Student: The target is an actinomycete DNA-binding response regulator of the NarL/FixJ family: MSWGSGTTNGRPGPELPPGVVDVAVALPRSLIRSGVEHVLAADARVRLVGRADQAAVVVCGPGFPTGPHTVVVGAEAPGETAVAVDWLAVPERLVDAVLHAAARPADGRSRVRPPLGRREVEALRWVAQGLTHRQVGRRMGLTEETVNTYLKRVRGKLDAHNRAVLIRRAAELGYLVG

The starting design is a 65-residue minibinder: SELEQMLAFFERNYRRLERIMKKVLKIVGENDKKDVEKSFKEPLRETQRLIEETKRLIEEERARQ

Predicted structure:
Amino acid sequence: MSWGSGTTNGRPGPELPPGVVDVAVALPRSLIRSGVEHVLAADARVRLVGRADQAAVVVCGPGFPTGPHTVVVGAEAPGETAVAVDWLAVPERLVDAVLHAAARPADGRSRVRPPLGRREVEALRWVAQGLTHRQVGRRMGLTEETVNTYLKRVRGKLDAHNRAVLIRRAAELGYLVG
Amino acid sequence: SELEQMLAFFERNYRRLERIMKKVLKIVGENDKKDVEKSFKEPLRETQRLIEETKRLIEEERARQ
């Protein structure tokens, strides 16, 4: 269970992001919910998902039932299994609380989604620069079909179903620039 | 105040999104530039909406005091 060292095949390059935690927000519509979603969407270590049953961590409000994988925003003293966060003073603490909740062992299973693999990132970067899958295959020493498979997995991991959204999400998550 | 902290965070995120957009537009293929730039418009517009809403709420709070 290790992230890459931040180098790619002996070349200096941007560090690969750590594992990604899928997070659902269970707050009523409000400025508070929008702020929470913005904080979470801005950090490459987490990814917003629409359904709580697909999430490793649920972010919720005060008075909501709590568990080992919940983060309660704005709570005073949460239940014994929740993490309270004053996210407005230090937004990074909200993300840290989510990462901490994801790491808690409730049933012995990891709740951290694996990141893109190094080869997946390489293929993604070529495609973002305008290469076709065949051209990417030539650059990477892979068949076009293998490249198609890598990029299909990337699209699924990033929940991106068109090219421009894929490139934007990859950039936001730190896979392309930096 | 809470609202002022939210405003500052939304303003920082707007600047972050703009910076990312500018950086990625320098590396993407020419045929993708327009569509990629367009894909940033919705998150940027939503962030600007939150900034404006937060400013309005700050003004309302001050007027009641």

How does it sit?

Tutor: It uses two helices. On the first, binder M6, F9 and F10 cover the target's L31 to V39 stretch, while I20, V24 and I27 lie along target A171, E172, L176 and V177. On the second, binder D32, V36, S39, F40 and P43 meet the target helix bearing R163 and R168. All structures and outcomes here are computed predictions, not experimental measurements.

Student: The first step is D32Q. Binder D32 touches target I167 and forms a salt bridge with R163. What happens?

Tutor: The modelled interface deteriorates sharply, leaving no reliable pose. Glutamine lacks the negative charge, so losing the salt bridge is a plausible cause. The start remains the incumbent, our best design so far.

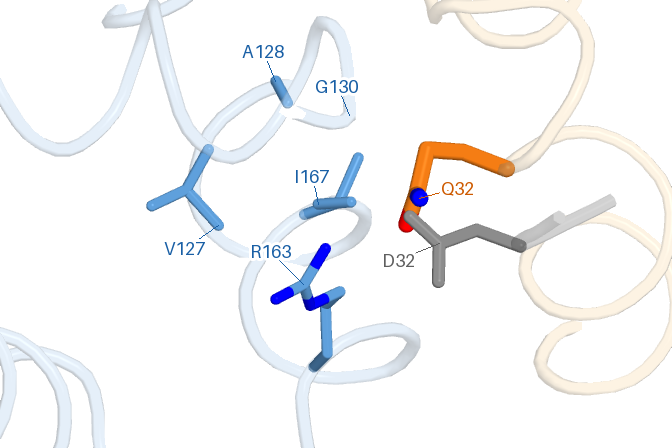
D32Q near target R163 and I167, with the old side chain gray, the new one orange and target residues blue. Here and below, any dashes link polar atoms that lie close in one sampled model; the text goes by what most predictions agree on, which may be fewer bonds.

Student: What about M6Y, F9D, V24K and F40W? M6 touches target L31, I32 and L88; F9 meets H38 and V39; V24 meets A171; F40 meets R168.

Tutor: The predicted effect is strongly negative, with no dependable placement. Charges on nonpolar contacts or oversized rings could be responsible.

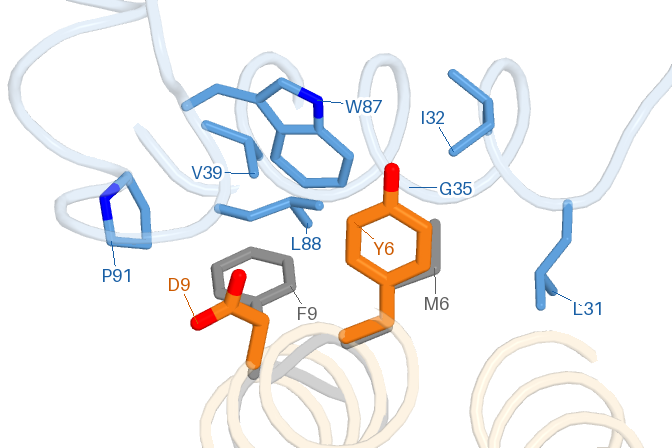
M6Y and F9D laid onto the earlier pose, near target L31, V39 and L88.

Student: And P43W, where proline rests against target R168?

Tutor: It is predicted to be damaging. Tryptophan still meets R168, but binder S39 loses its backbone hydrogen bond there, bonding differently instead, and F9 and F10 lose target H38 and L31 respectively. The bulk may disturb how both helices sit.

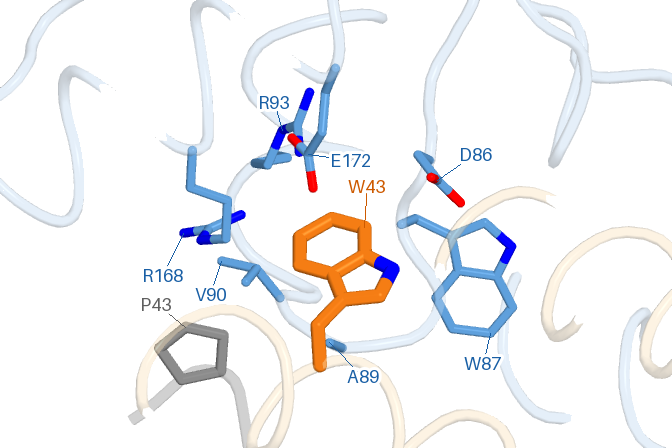
P43W near target R168 and E172.

Student: Next come M6F, F9L, V36F and S39R. M6 and F9 cover the patch around target I32 and V39, V36 touches A164 and I167, and S39 meets A164 and R168.

Tutor: The modelled interface deteriorates greatly, and the binder's position becomes uncertain. Arginine beside target R168 might be repelled, though this step isolates no substitution.

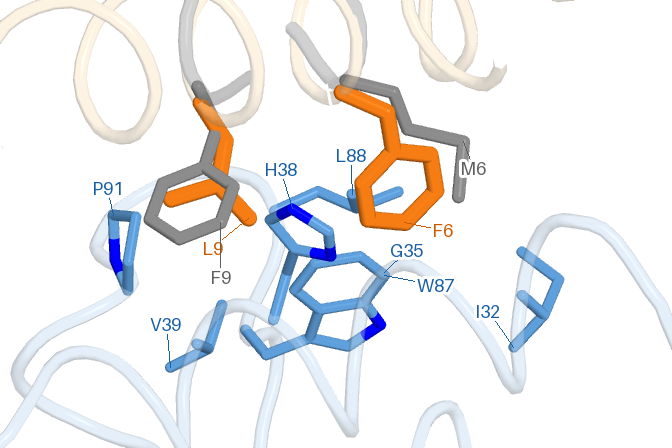
M6F and F9L laid onto the earlier pose, near target I32, H38 and V39.

Student: How does V36W fare alone, replacing the valine against target A164 and I167?

Tutor: It is predicted to be severely damaging. No trustworthy pose emerges, perhaps because the helices approach too closely for an indole ring.

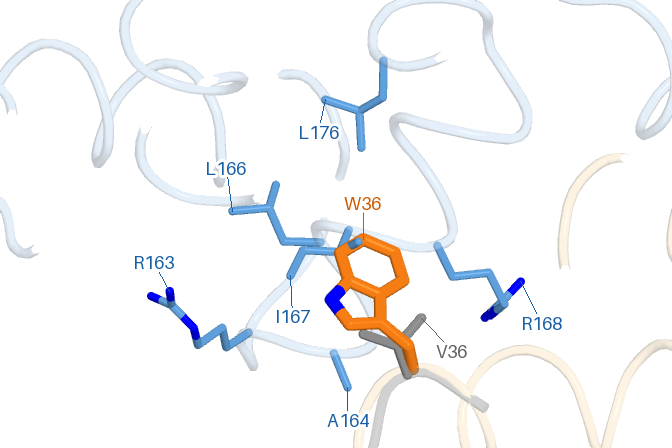
V36W laid onto the earlier pose, near target A164 and I167.

Student: Take F9Y, I20L, T47L and L50D. F9 touches target H38 and V39, I20 touches A171 and E172, T47 hydrogen-bonds to H38, and L50 meets S34.

Tutor: The predicted effect is negative. Y9 touches target V39 and P91, L20 keeps the same partners, and D50 hydrogen-bonds to H38 while L47 disengages. Binder M6, F10 and K23 lose target L88, L31 and V177 respectively, which may outweigh the gains.

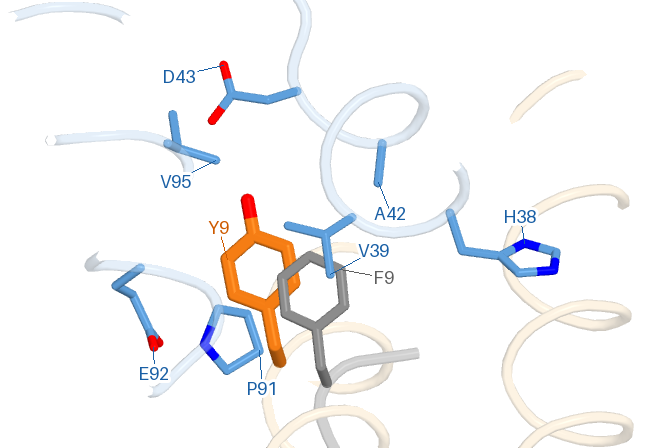
F9Y near target H38, V39 and P91.

Student: And E2K, F9E, K23L and D32L? E2 has no lasting contact, F9 meets target H38 and V39, K23 touches V177, and D32 pairs with R163.

Tutor: Together they are predicted to be damaging. K2 reaches target W87 and L88, E9 touches P91, L23 keeps V177, and L32 lies against A128, G130 and R163. The lost salt bridge and reduced packing by binder M6 and F10 are likely costs.

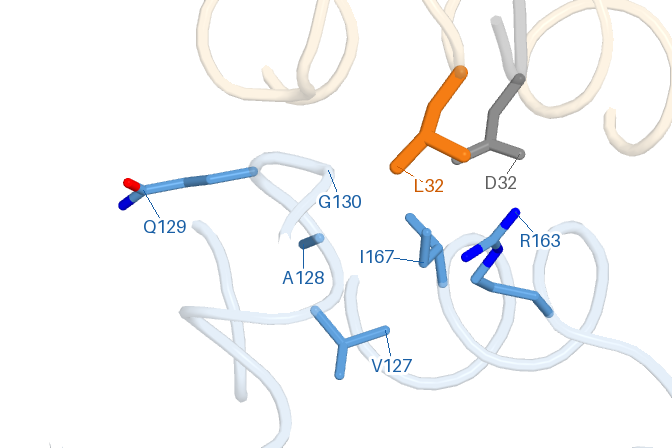
D32L near target A128, G130 and R163.

Student: What of F10Y, I27L, S39K and L57Y? F10 covers target L31 and G35, I27 meets L176 and V177, S39 meets A164 and R168, and L57 grazes L31.

Tutor: The predicted effect is heavily negative, without a credible pose. Again a positive charge replaces the serine beside target R168, but the other substitutions could equally be responsible.

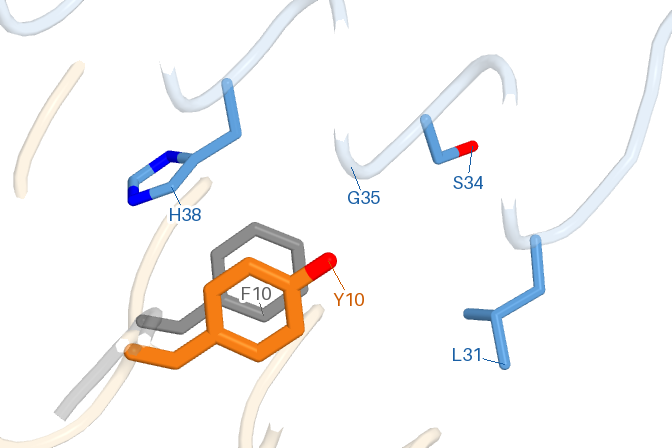
F10Y near target L31, G35 and H38.

Student: And V24F, at the valine touching target A171?

Tutor: The modelled interface deteriorates severely. No placement is convincing; a ring probably cannot fit where valine nestles against alanine.

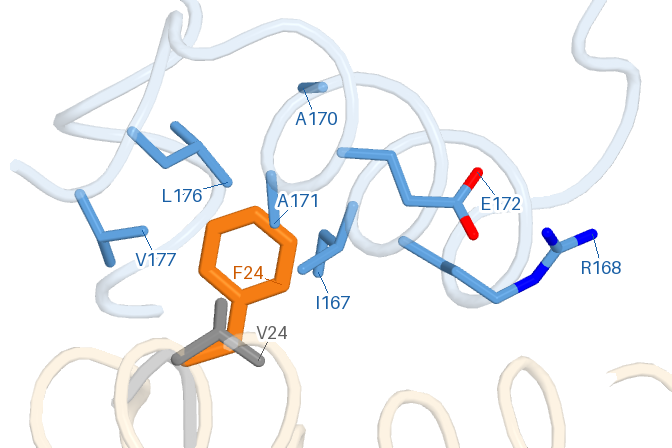
V24F laid onto the earlier pose, near target A171, L176 and V177.

Student: What does V36F do by itself, at the contact with target A164 and I167?

Tutor: It is predicted to be highly damaging, leaving the pose unresolved. Together with V36W, this suggests too little room for aromatics.

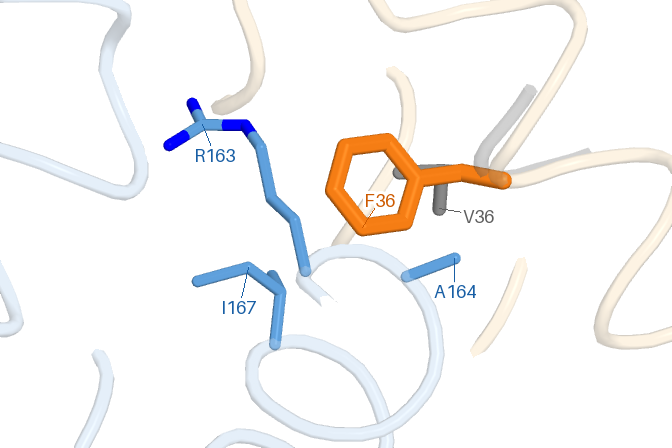
V36F near target R163, A164 and I167.

Student: Consider Q5V, V24I, V28F and D32T. Q5 brushes target A89, V24 touches A171, loop residue V28 grazes A128, Q129 and I167, and D32 pairs with R163.

Tutor: The predicted effect is very negative, with no reliable arrangement. Removing the aspartate might suffice, judging by D32Q, though added bulk could contribute.

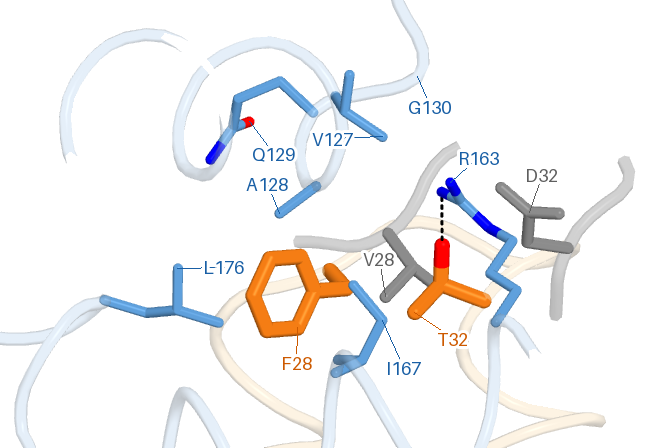
D32T and V28F near target A128, Q129 and R163.

Student: Then E2L, M6E, N13Y and L57D? E2 has no stable partner, M6 covers target L31, I32 and L88, N13 meets H38, and L57 grazes L31.

Tutor: The modelled interface deteriorates. The pose shifts, L2 and Y13 only brush target V90 and E172 respectively, and E6 and D57 hold no contact. Binder F9 and F10 lose packing too. Glutamate probably suits the nonpolar patch poorly.

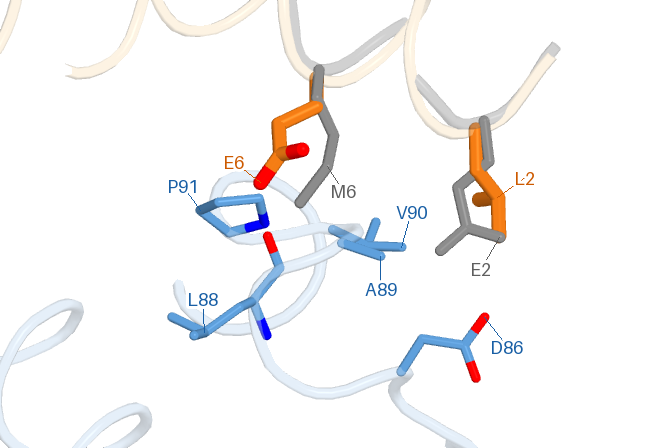
M6E and E2L near target L88 and V90, with the old binder laid onto the new pose.

Student: And F9M, replacing the ring against target H38 and V39?

Tutor: The modelled interface improves, making this the incumbent. M9 settles on target G35, and binder R16 gains a hydrogen bond to the backbone of target E172. A flexible nonpolar chain may let the helix seat better.

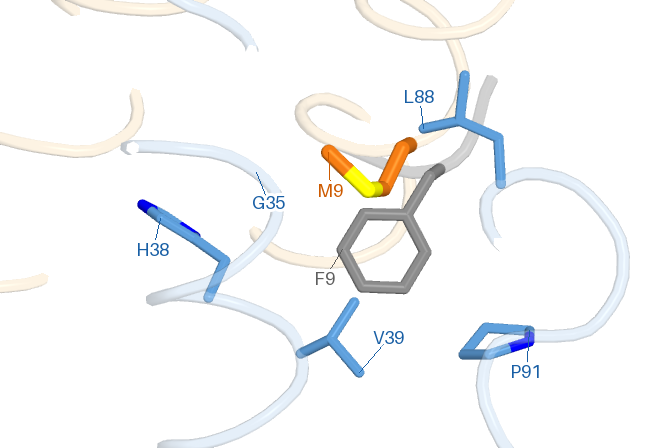
F9M near target G35, H38 and V39.

Student: With M9 carried forward, what does E53K do? Binder E53 only grazes target L31.

Tutor: The predicted effect is strongly negative. K53 has no lasting contact, binder M6 and F10 lose target L88 and L31, and R16's new hydrogen bond disappears. The local contacts don't explain so large an effect.

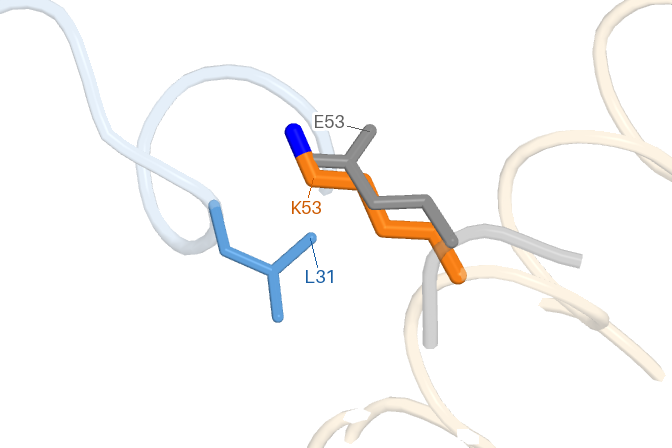
E53K near target L31.

Student: How about L17Y, K23L, L50Q and E53I? L17 touches target E172, K23 meets V177 and hydrogen-bonds to G178's backbone, L50 meets S34, and E53 grazes L31.

Tutor: They are predicted to be very damaging. Y17 adds target A42, but L23 and Q50 make only glancing contacts and I53 no steady one. The pose shifts and binder M6, M9 and F10 lose packing, a likely cost.

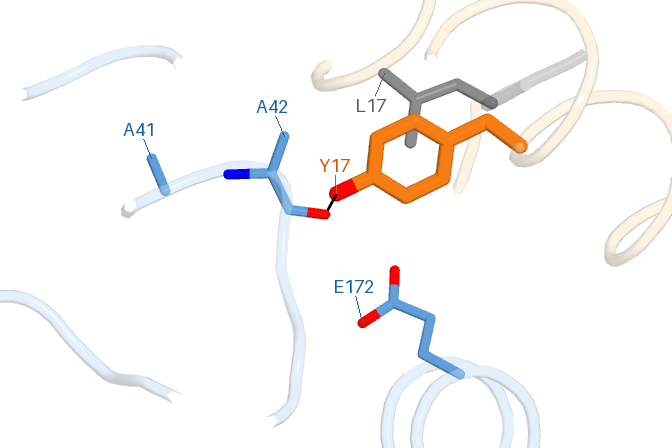
L17Y near target A42 and E172.

Student: And P43T, at the proline against target R168?

Tutor: The modelled interface deteriorates greatly. Threonine scarcely reaches R168, binder F10 loses target L31 and S34, and binder R16 loses A42. Since tryptophan also does poorly, proline's shape or its influence on the helix may matter.

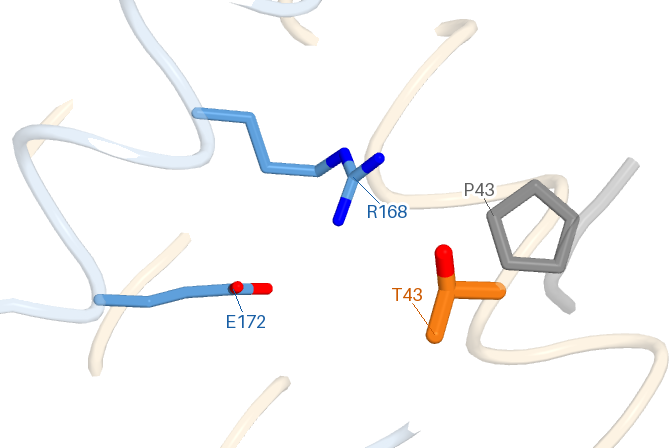
P43T near target R168 and E172.

Student: What about E2F, M9Y, N13S and E53K? E2 lacks a steady partner, M9 touches target G35, N13 now hydrogen-bonds to H38, and E53 grazes L31.

Tutor: The combination is predicted to be highly advantageous and becomes the incumbent. F2 covers target L31, I32, W87 and L88, while binder M6 moves to G35 and V39. Y9 hydrogen-bonds to target V39's backbone and touches V39, A42, P91 and E92. S13 brushes A42, and K53 stays free. Broader aromatic coverage probably helps, but no substitution earns sole credit: Y9 also appears in a losing combination, and E53K alone does badly.

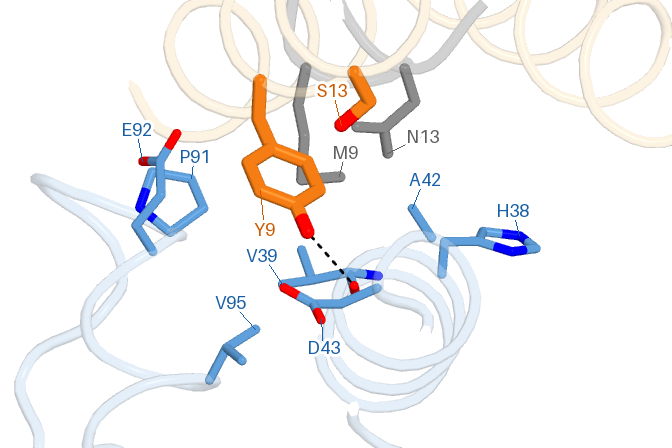
M9Y and N13S near target V39, A42, P91 and E92.

Student: From there, take L3M, Y9K, F10N and P43E. L3 grazes target L31, Y9 has those new contacts, F10 now meets H38, and P43 meets R168.

Tutor: The predicted effect is negative. M3 has no stable contact, K9 keeps only target P91, N10 hydrogen-bonds to H38, and E43 forms a salt bridge with R168. These polar gains apparently cannot repay losing the tyrosine and binder F2's packing against target L31 and L88.

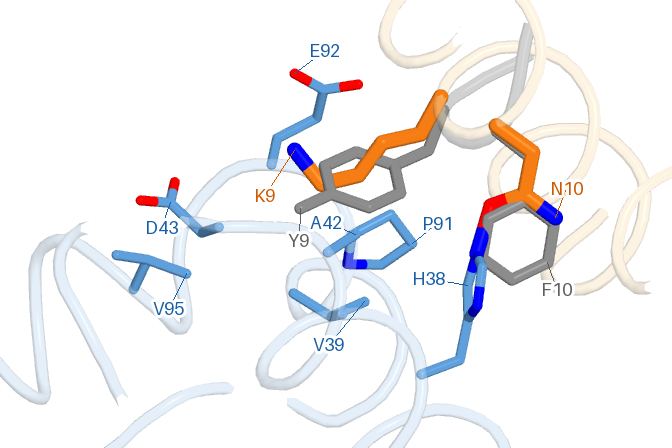
Y9K and F10N near target H38, V39 and P91.

Student: Which design is best overall?

Tutor: The one carrying E2F, F9Y, N13S and E53K relative to the start. Its modelled interface is greatly improved and confidently placed: SFLEQMLAYFERSYRRLERIMKKVLKIVGENDKKDVEKSFKEPLRETQRLIEKTKRLIEEERARQ

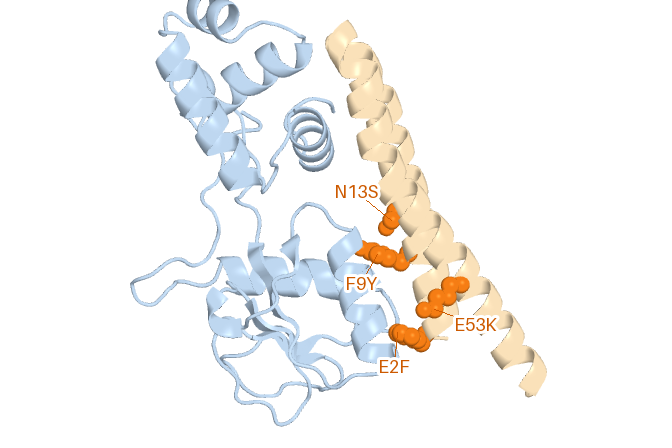
The final complex, with the target pale blue, the binder pale orange and side chains that differ from the start as orange spheres.

Student: So what does this target want from a binder?

Tutor: The predictions favor broad nonpolar coverage by the first helix: aromatic F2 over target L31, I32, W87 and L88, flexible M6 over G35 and V39, F10 against H38, and Y9 both packing and hydrogen-bonding at V39. That arrangement is supported as a set, with binder R12 pairing with target E92 alongside.

Elsewhere they favor compact side chains: binder V24 against target A171, V36 against A164 and I167, and S39 and P43 beside R168, plus acidic D32 facing R163. The best design also keeps aliphatic I20 and I27 along target A171 to V177, and a backbone hydrogen bond from binder G29 to target A128.

They disfavor aromatics at binder positions 24 and 36, neutralizing D32 and replacing P43. Charges at 6, 9 and 39 also look unfavorable, though that evidence comes only from combined substitutions.